# A minibinder at the strand edge of an Olsenella BPL/LPL domain

An arginine flanked by glycines marks this site on the target, a BPL/LPL catalytic domain-containing protein from Olsenella. It projects from an exposed strand beside a largely hydrophobic helix. All structures and outcomes here came from computation, and none was measured in an assay.

Target sequence: MGELELTLRPRVPMGYLVALPAVASLGVMDALVDAGNSEAGLLWPRDVALVPAGRPAFELDGRGGYDDGGVFVRLAIRRTLGDGDDAAMPDDAAIERAVRERVSTWEGDVAAGRSAGGPWAAFLPDYFDHELRMGREVEVTYPNGRVMARGRLAGFDIWGRATVVDESGRELEFSAEQALLRSPDRE

Starting binder: MEEVSDEEMAELIEVFQLMIKGEMNEEVMELLDELARTYFKRGDIKEFSFDFRSGDIRVKLPR

Structure prediction before any mutation:
Amino acid sequence: MGELELTLRPRVPMGYLVALPAVASLGVMDALVDAGNSEAGLLWPRDVALVPAGRPAFELDGRGGYDDGGVFVRLAIRRTLGDGDDAAMPDDAAIERAVRERVSTWEGDVAAGRSAGGPWAAFLPDYFDHELRMGREVEVTYPNGRVMARGRLAGFDIWGRATVVDESGRELEFSAEQALLRSPDRE
Amino acid sequence: MEEVSDEEMAELIEVFQLMIKGEMNEEVMELLDELARTYFKRGDIKEFSFDFRSGDIRVKLPR
């Protein structure tokens, strides 16, 4: 499978880098939509899918931090669907352009104070509107796949934590390094 | 040049872990940025980073 690697130096405080995968995911989604995939959307915390069925087409990974050049991100964007040249699929150049455009917009929002409350604040409504499991029943799993909770995906906060409401009505919060979401029972 | 003590390193890592979990406020995040810049200016740290998937923190020291 092909893997696109990007090095970025976002002009944001280092602590805002926890949002970079979400910002980049929106860029990948934009590239998919521009190529004709009108149902493309997000799968919290780091994946992008072509259809609401919930299987990813792209997975994002990488590192963020600080070195002698300042704030850096090394991002990996991996195609997860099978081999083949789908005419509707954007190429790496289109993906990189769309990701860089979203990062640039986010940098501007942070600089303008539109994300002062937290790193997701400026784009949270857009993410919410395009997250494909939003409002649906989900299983919350540890990274190893064991289920830690079940409920309805109810939202995200300005730090990118997911809120799941269980059957008793309790609101549970999960951070992206703690947990993954999946659809229950393969269906 | 001064070297980062074990206690300073542990505090830096702890604050960075809180950032990754989203358990920080804006003031603490600005402090983390200032401290990181300070240690890089002194030459005590080569890289300070975290993995987006696992949250694993890496600190590279000079030599």

The arginine is target R63. In the starting model, the binder's first strand ran alongside it, with F48, F50 and F52 making backbone hydrogen bonds to target Y66, G64 and G62, respectively. The binder's helices covered target M14, G15 and V18. Each round mutated the baseline, the best design so far, which was initially this starting binder.

## The paired strand and its surroundings

Round 1, with G22Y, D33E and F52V, was expected to leave the complex about as stable. Binder E33 preserved the hydrogen bond to the target's M14 backbone, while Y22 found no steady partner. V52 still paired with target G62 and touched P21, but lost G64, V73 and the bond to R46. A branched hydrophobe apparently covered enough of this patch.

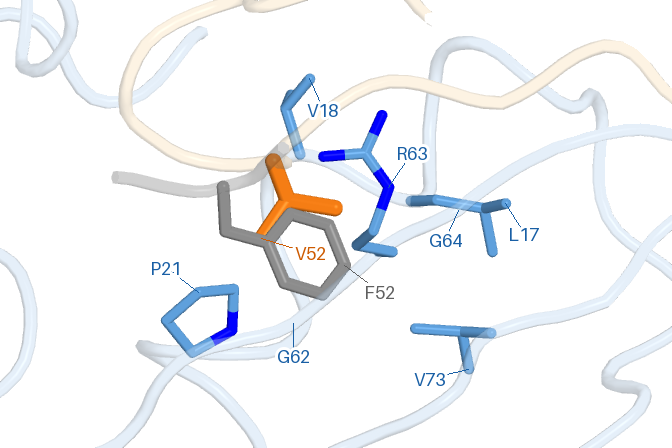
F52V near target L17, P21, G62 and R63, with the old side chain gray, the new one orange and target residues blue. Dashes in these pictures mark polar contacts in a single prediction; the description keeps to bonds found in a majority of the models.

Round 2 tried M19Q, G55K and D56W, and predicted binding dropped. The polar binder Q19 retained target V18 but lost G15, and W56 kept the backbone bond to target R63. K55 reached target E177 but also brought a positive charge near R46, a possible source of repulsion.

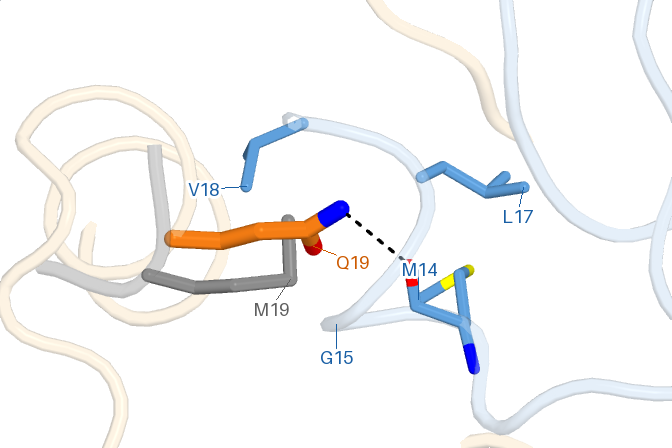
M19Q beside target M14, G15, L17 and V18.

Following F48D, F50Y and I57L in round 3, the binder was predicted to bind far more weakly. The model could not place it reliably, so its new contacts were unknown. Binder F48 and F50 had both paired with the target strand, and aspartate, a poor strand former, may have disturbed that pairing.

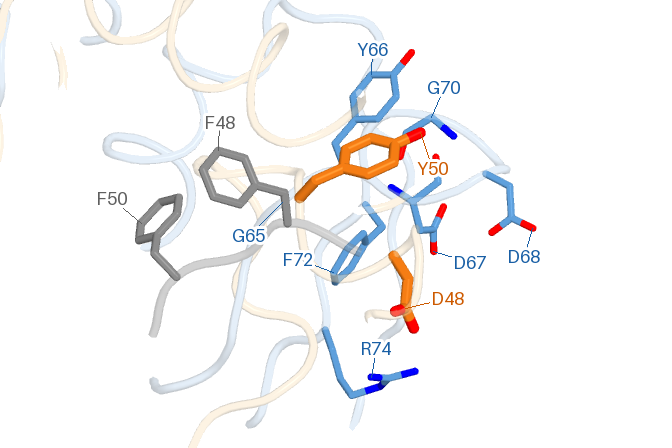
F50Y and F48D, with the variant laid onto the earlier pose, near target G65, Y66, D67 and F72.

Introduced in round 4, E23N, D51Q and D56E were neutral for predicted binding. Binder Q51 traded a salt bridge with target R63 for a hydrogen bond to D61. E56 only grazed target R63, as N23 did R161. The original salt bridge therefore looked replaceable.

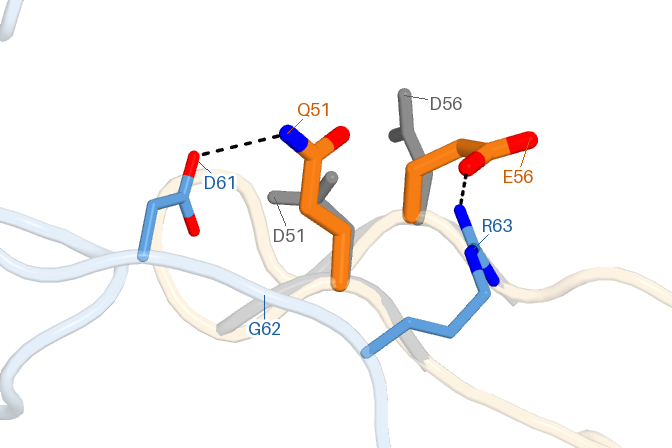
D51Q and D56E beside target D61, G62 and R63.

Round 5 brought K21T, F52T and D56Y, and predicted affinity worsened. Binder T21 gained a backbone bond to target Q178, while Y56 lost the one to R63. T52 hydrogen-bonded to target G62 but covered less surface than phenylalanine. Since the similarly shaped valine had been tolerated, a hydroxyl may have been unwelcome beside target P21.

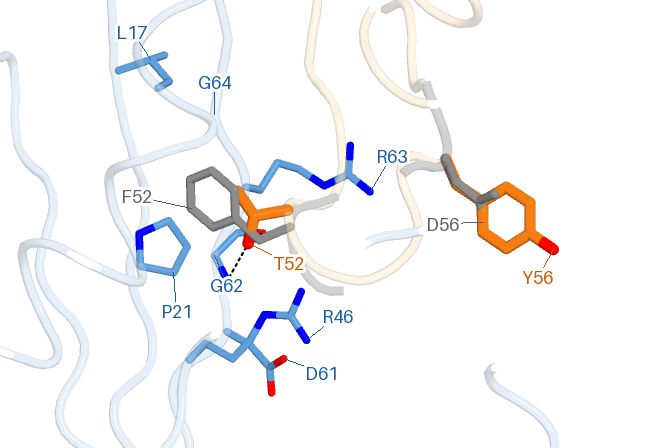
F52T and D56Y near target P21, R46, G62 and R63.

Round 6, with F52A, S54H and G55A, was expected to weaken the complex greatly. No dependable placement emerged. Alanine could hardly fill the space binder F52 had occupied between target P21 and V73, though replacing the flexible G55 might also have strained the binder's turn.

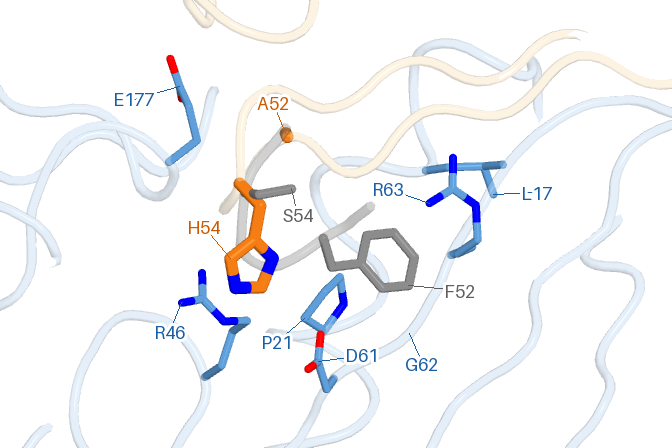
F52A and S54H, with the variant laid onto the earlier pose, near target P21, R46, G62 and E177.

Round 7 tried F40S, F48L and F50Y, and modelled binding held steady. Binder L48 and Y50 maintained the strand pairing, although Y50 lost target L17 and V18. S40 added a hydrogen bond to the target's D67 backbone. Tyrosine was thus acceptable in this setting, which shifted suspicion for round 3 toward F48D or I57L.

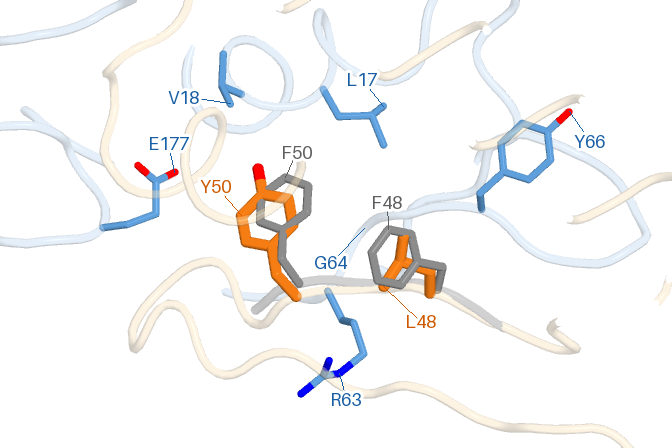
F50Y and F48L near target L17, V18, G64 and Y66.

## The helical face and the loops

Following M29Q, R37K and R53E in round 8, the binder was predicted to bind about as strongly as before. Binder Q29 exchanged target G15, Y16 and W159 for P13, and K37 only brushed Y66. The charge reversal at 53 removed repulsion from target R46 and R78 but turned a salt bridge with D61 into a like-charge pair. Those effects may have cancelled.

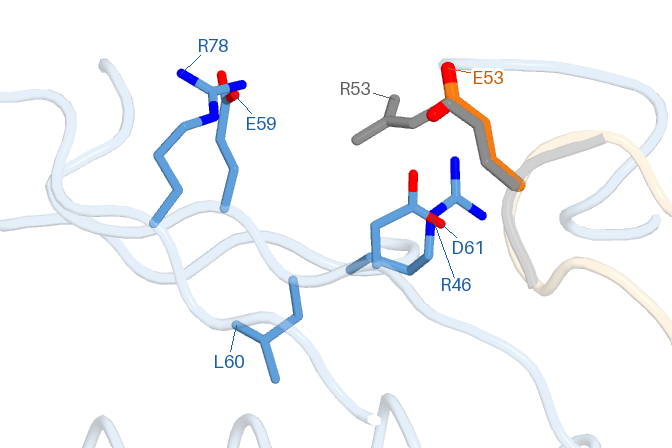
R53E among target R46, D61 and R78.

In round 9, G22F, E26F and F50W amounted to a neutral change in predicted binding. Binder F22 reached target Q178, F26 lay against Y16, G117, G118 and W159, and W50 added M14 to its neighbours. Meanwhile, binder M19 lost target G15 and V18. The extra aromatic surface brought no net gain, and the starting design remained the baseline.

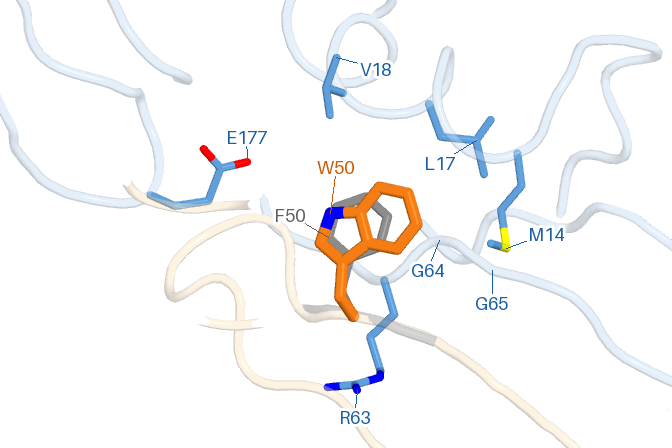
F50W near target M14, L17, V18 and G64.

## Both ends of the strand pairing

Round 10 brought F48V, D51S and D56E, and predicted affinity improved. Binder V48 kept the backbone bond to target Y66, using a branched side chain well suited to strands. The salt bridge to target R63 moved from binder position 51 to the longer E56. All three mutations were carried into the new baseline.

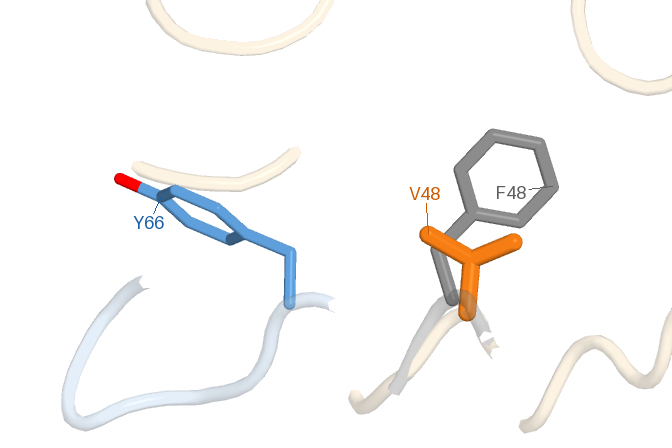
F48V beside target Y66.

Round 11, with V48A, S51D and E56D, was expected to leave the complex essentially unchanged. Binder A48 still paired with target Y66, and the R63 salt bridge returned to D51. This variant differed from the start only at 48, yet matched the improved baseline. That pointed to replacing the bulky F48 as the likely source of the gain, although the contacts did not show why. The round 10 design stayed.

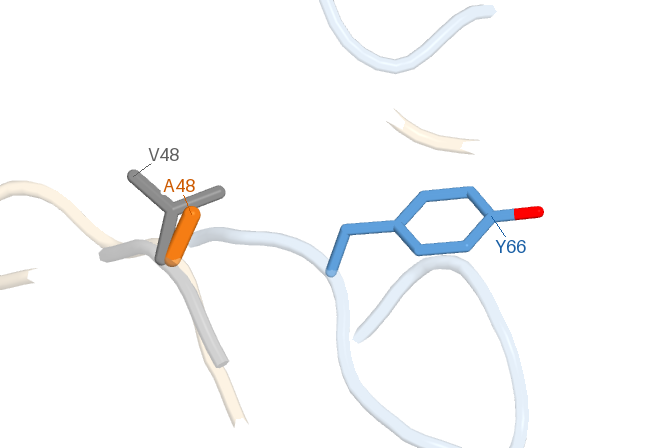
V48A beside target Y66.

Round 12 tried F16Y, L32R and F50L, and computed binding fell. Binder Y16 and R32 both still touched target M14, but put polar or charged groups near its nonpolar side chain. L50 kept only the backbone bond to target G64, losing the ring's contacts with that glycine and the helix. Either kind of change could have been costly.

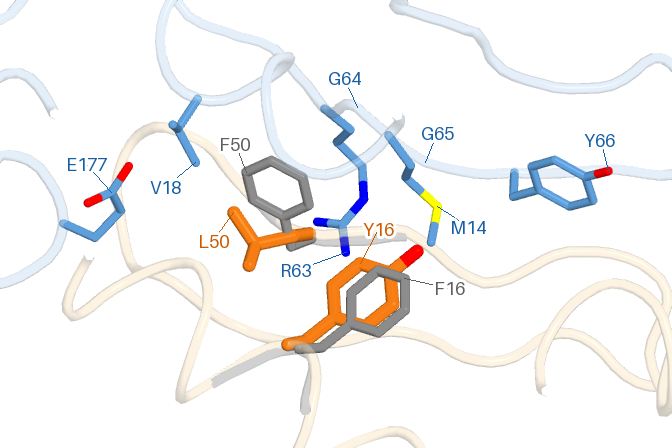
F50L and F16Y near target M14, V18 and G64.

## The rim around target D67 and F72

Following K21Q, M24W and E47L in round 13, the binder was predicted to bind more weakly. Binder Q21 lost a backbone bond to target R161, while W24 touched G15 as well as W159. L47 kept target F72 but withdrew from D67. Removing a negative charge beside that aspartate was evidently not enough to offset whatever else was lost.

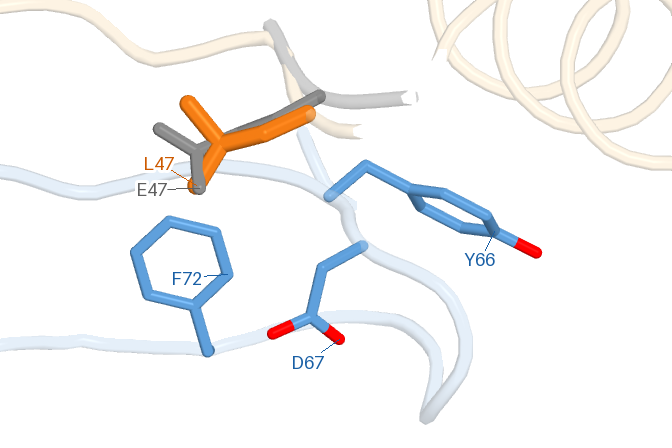
E47L near target Y66, D67 and F72.

Introduced in round 14, R37E, F40V and E47R were an improvement for predicted binding. Binder E37 settled against target Y66, and V40 touched both Y66 and D68. R47 retained target D67 and F72 without the former repulsion. Arginine plausibly suited this rim by combining a long, partly nonpolar stem with a positive tip, although no salt bridge appeared. This design became the baseline.

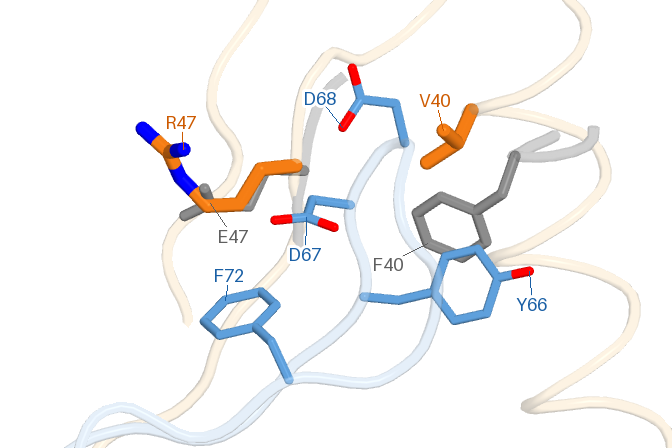
E47R and F40V near target Y66, D67, D68 and F72.

## Around target M14, R63 and R46

Round 15 brought E3I, F16V and R58I, and predicted affinity rose. Binder I3 had no steady target contact, and V16 largely withdrew from target M14. I58 still rested against target R63, but without a competing positive charge. Relief of that repulsion was a plausible explanation, though it was not tested alone. All three mutations joined the baseline.

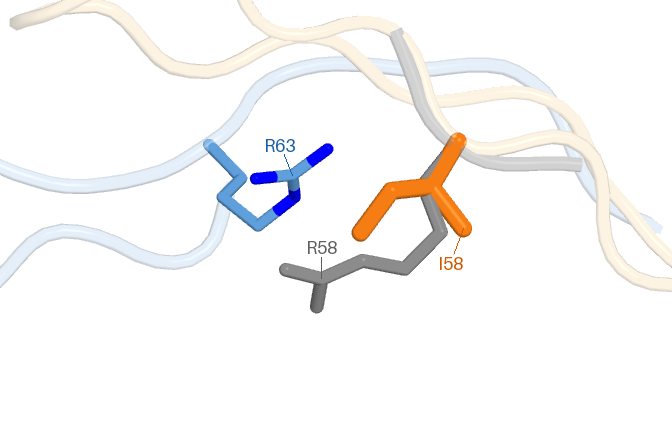
R58I beside target R63.

Round 16, with E23N, D33Y and R47T, was expected to weaken the complex sharply. Binder D33 had hydrogen-bonded to the target's M14 backbone. Y33 lost that bond and reached in among target L17, G64, G65 and V71, and the binder shifted position. T47 kept target D67 and F72, while N23, tolerated in round 4, had no steady partner. The large ring may have wedged the binder out of place.

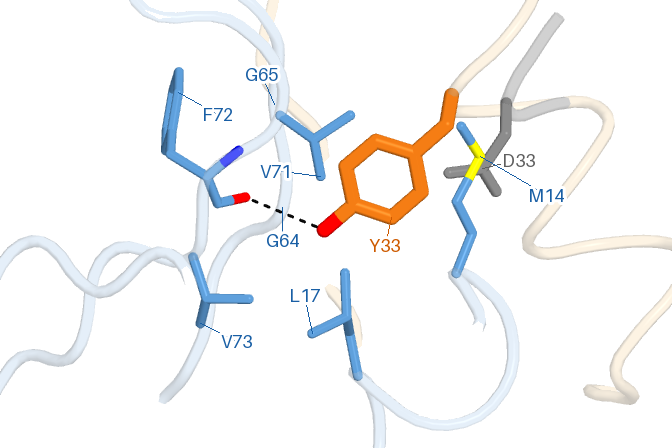
D33Y, with the old binder laid onto the new pose, among target M14, L17, G64, G65 and V71.

Round 17 tried I20F, R53K and V59I, and modelled binding declined. Binder F20 still met target E177, and I59 stayed clear of the target. K53 touched target R46 and D61 but lost the salt bridge, and binder G22 lost its backbone bond to target R161. Since round 8 had tolerated losing that salt bridge, the contacts left the cause unclear.

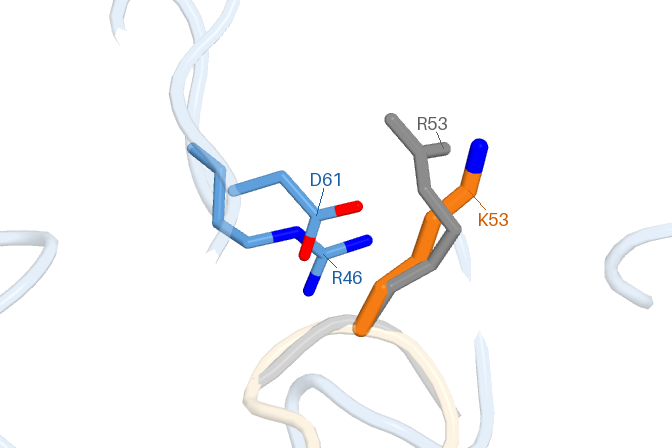
R53K beside target R46 and D61.

## What this target wants from a binder

The best design came from round 15. It carried E3I, F16V, R37E, F40V, E47R, F48V, D51S, D56E and R58I, and was predicted to bind far better than the start, with a confidently modelled interface.

Final binder: MEIVSDEEMAELIEVVQLMIKGEMNEEVMELLDELAETYVKRGDIKRVSFSFRSGEIIVKLPR

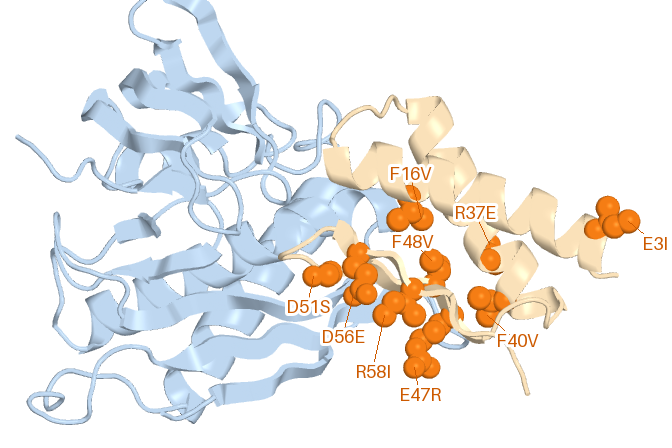
The whole final complex, with the target pale blue, the binder pale orange and side chains that differ from the start as orange spheres.

The predictions favored a binder strand whose positions 48, 50 and 52 paired with target Y66, G64 and G62. Position 48 did best with a small nonpolar side chain, 50 with an aromatic ring, and 52 with phenylalanine or valine beside target P21.

Around target R63, they favored a hydrogen-bonding serine at binder position 49, an acid at 51 or 56, and a hydrophobe at 58. At the rim formed by target Y66, D67, D68 and F72, the preferred binder combination was E37, V40 and R47. Over the target's helix, the best model retained the nonpolar binder residues M19, M29 and L32, with D33 bonded to the target's M14 backbone. Glutamate was also tolerated at 33.

Binder changes to avoid included aspartate at 48, leucine at 50, alanine or threonine at 52, tyrosine at 33, and positive charges at 32 or 55. Each appeared alongside other mutations, so these remain inferences from the predictions.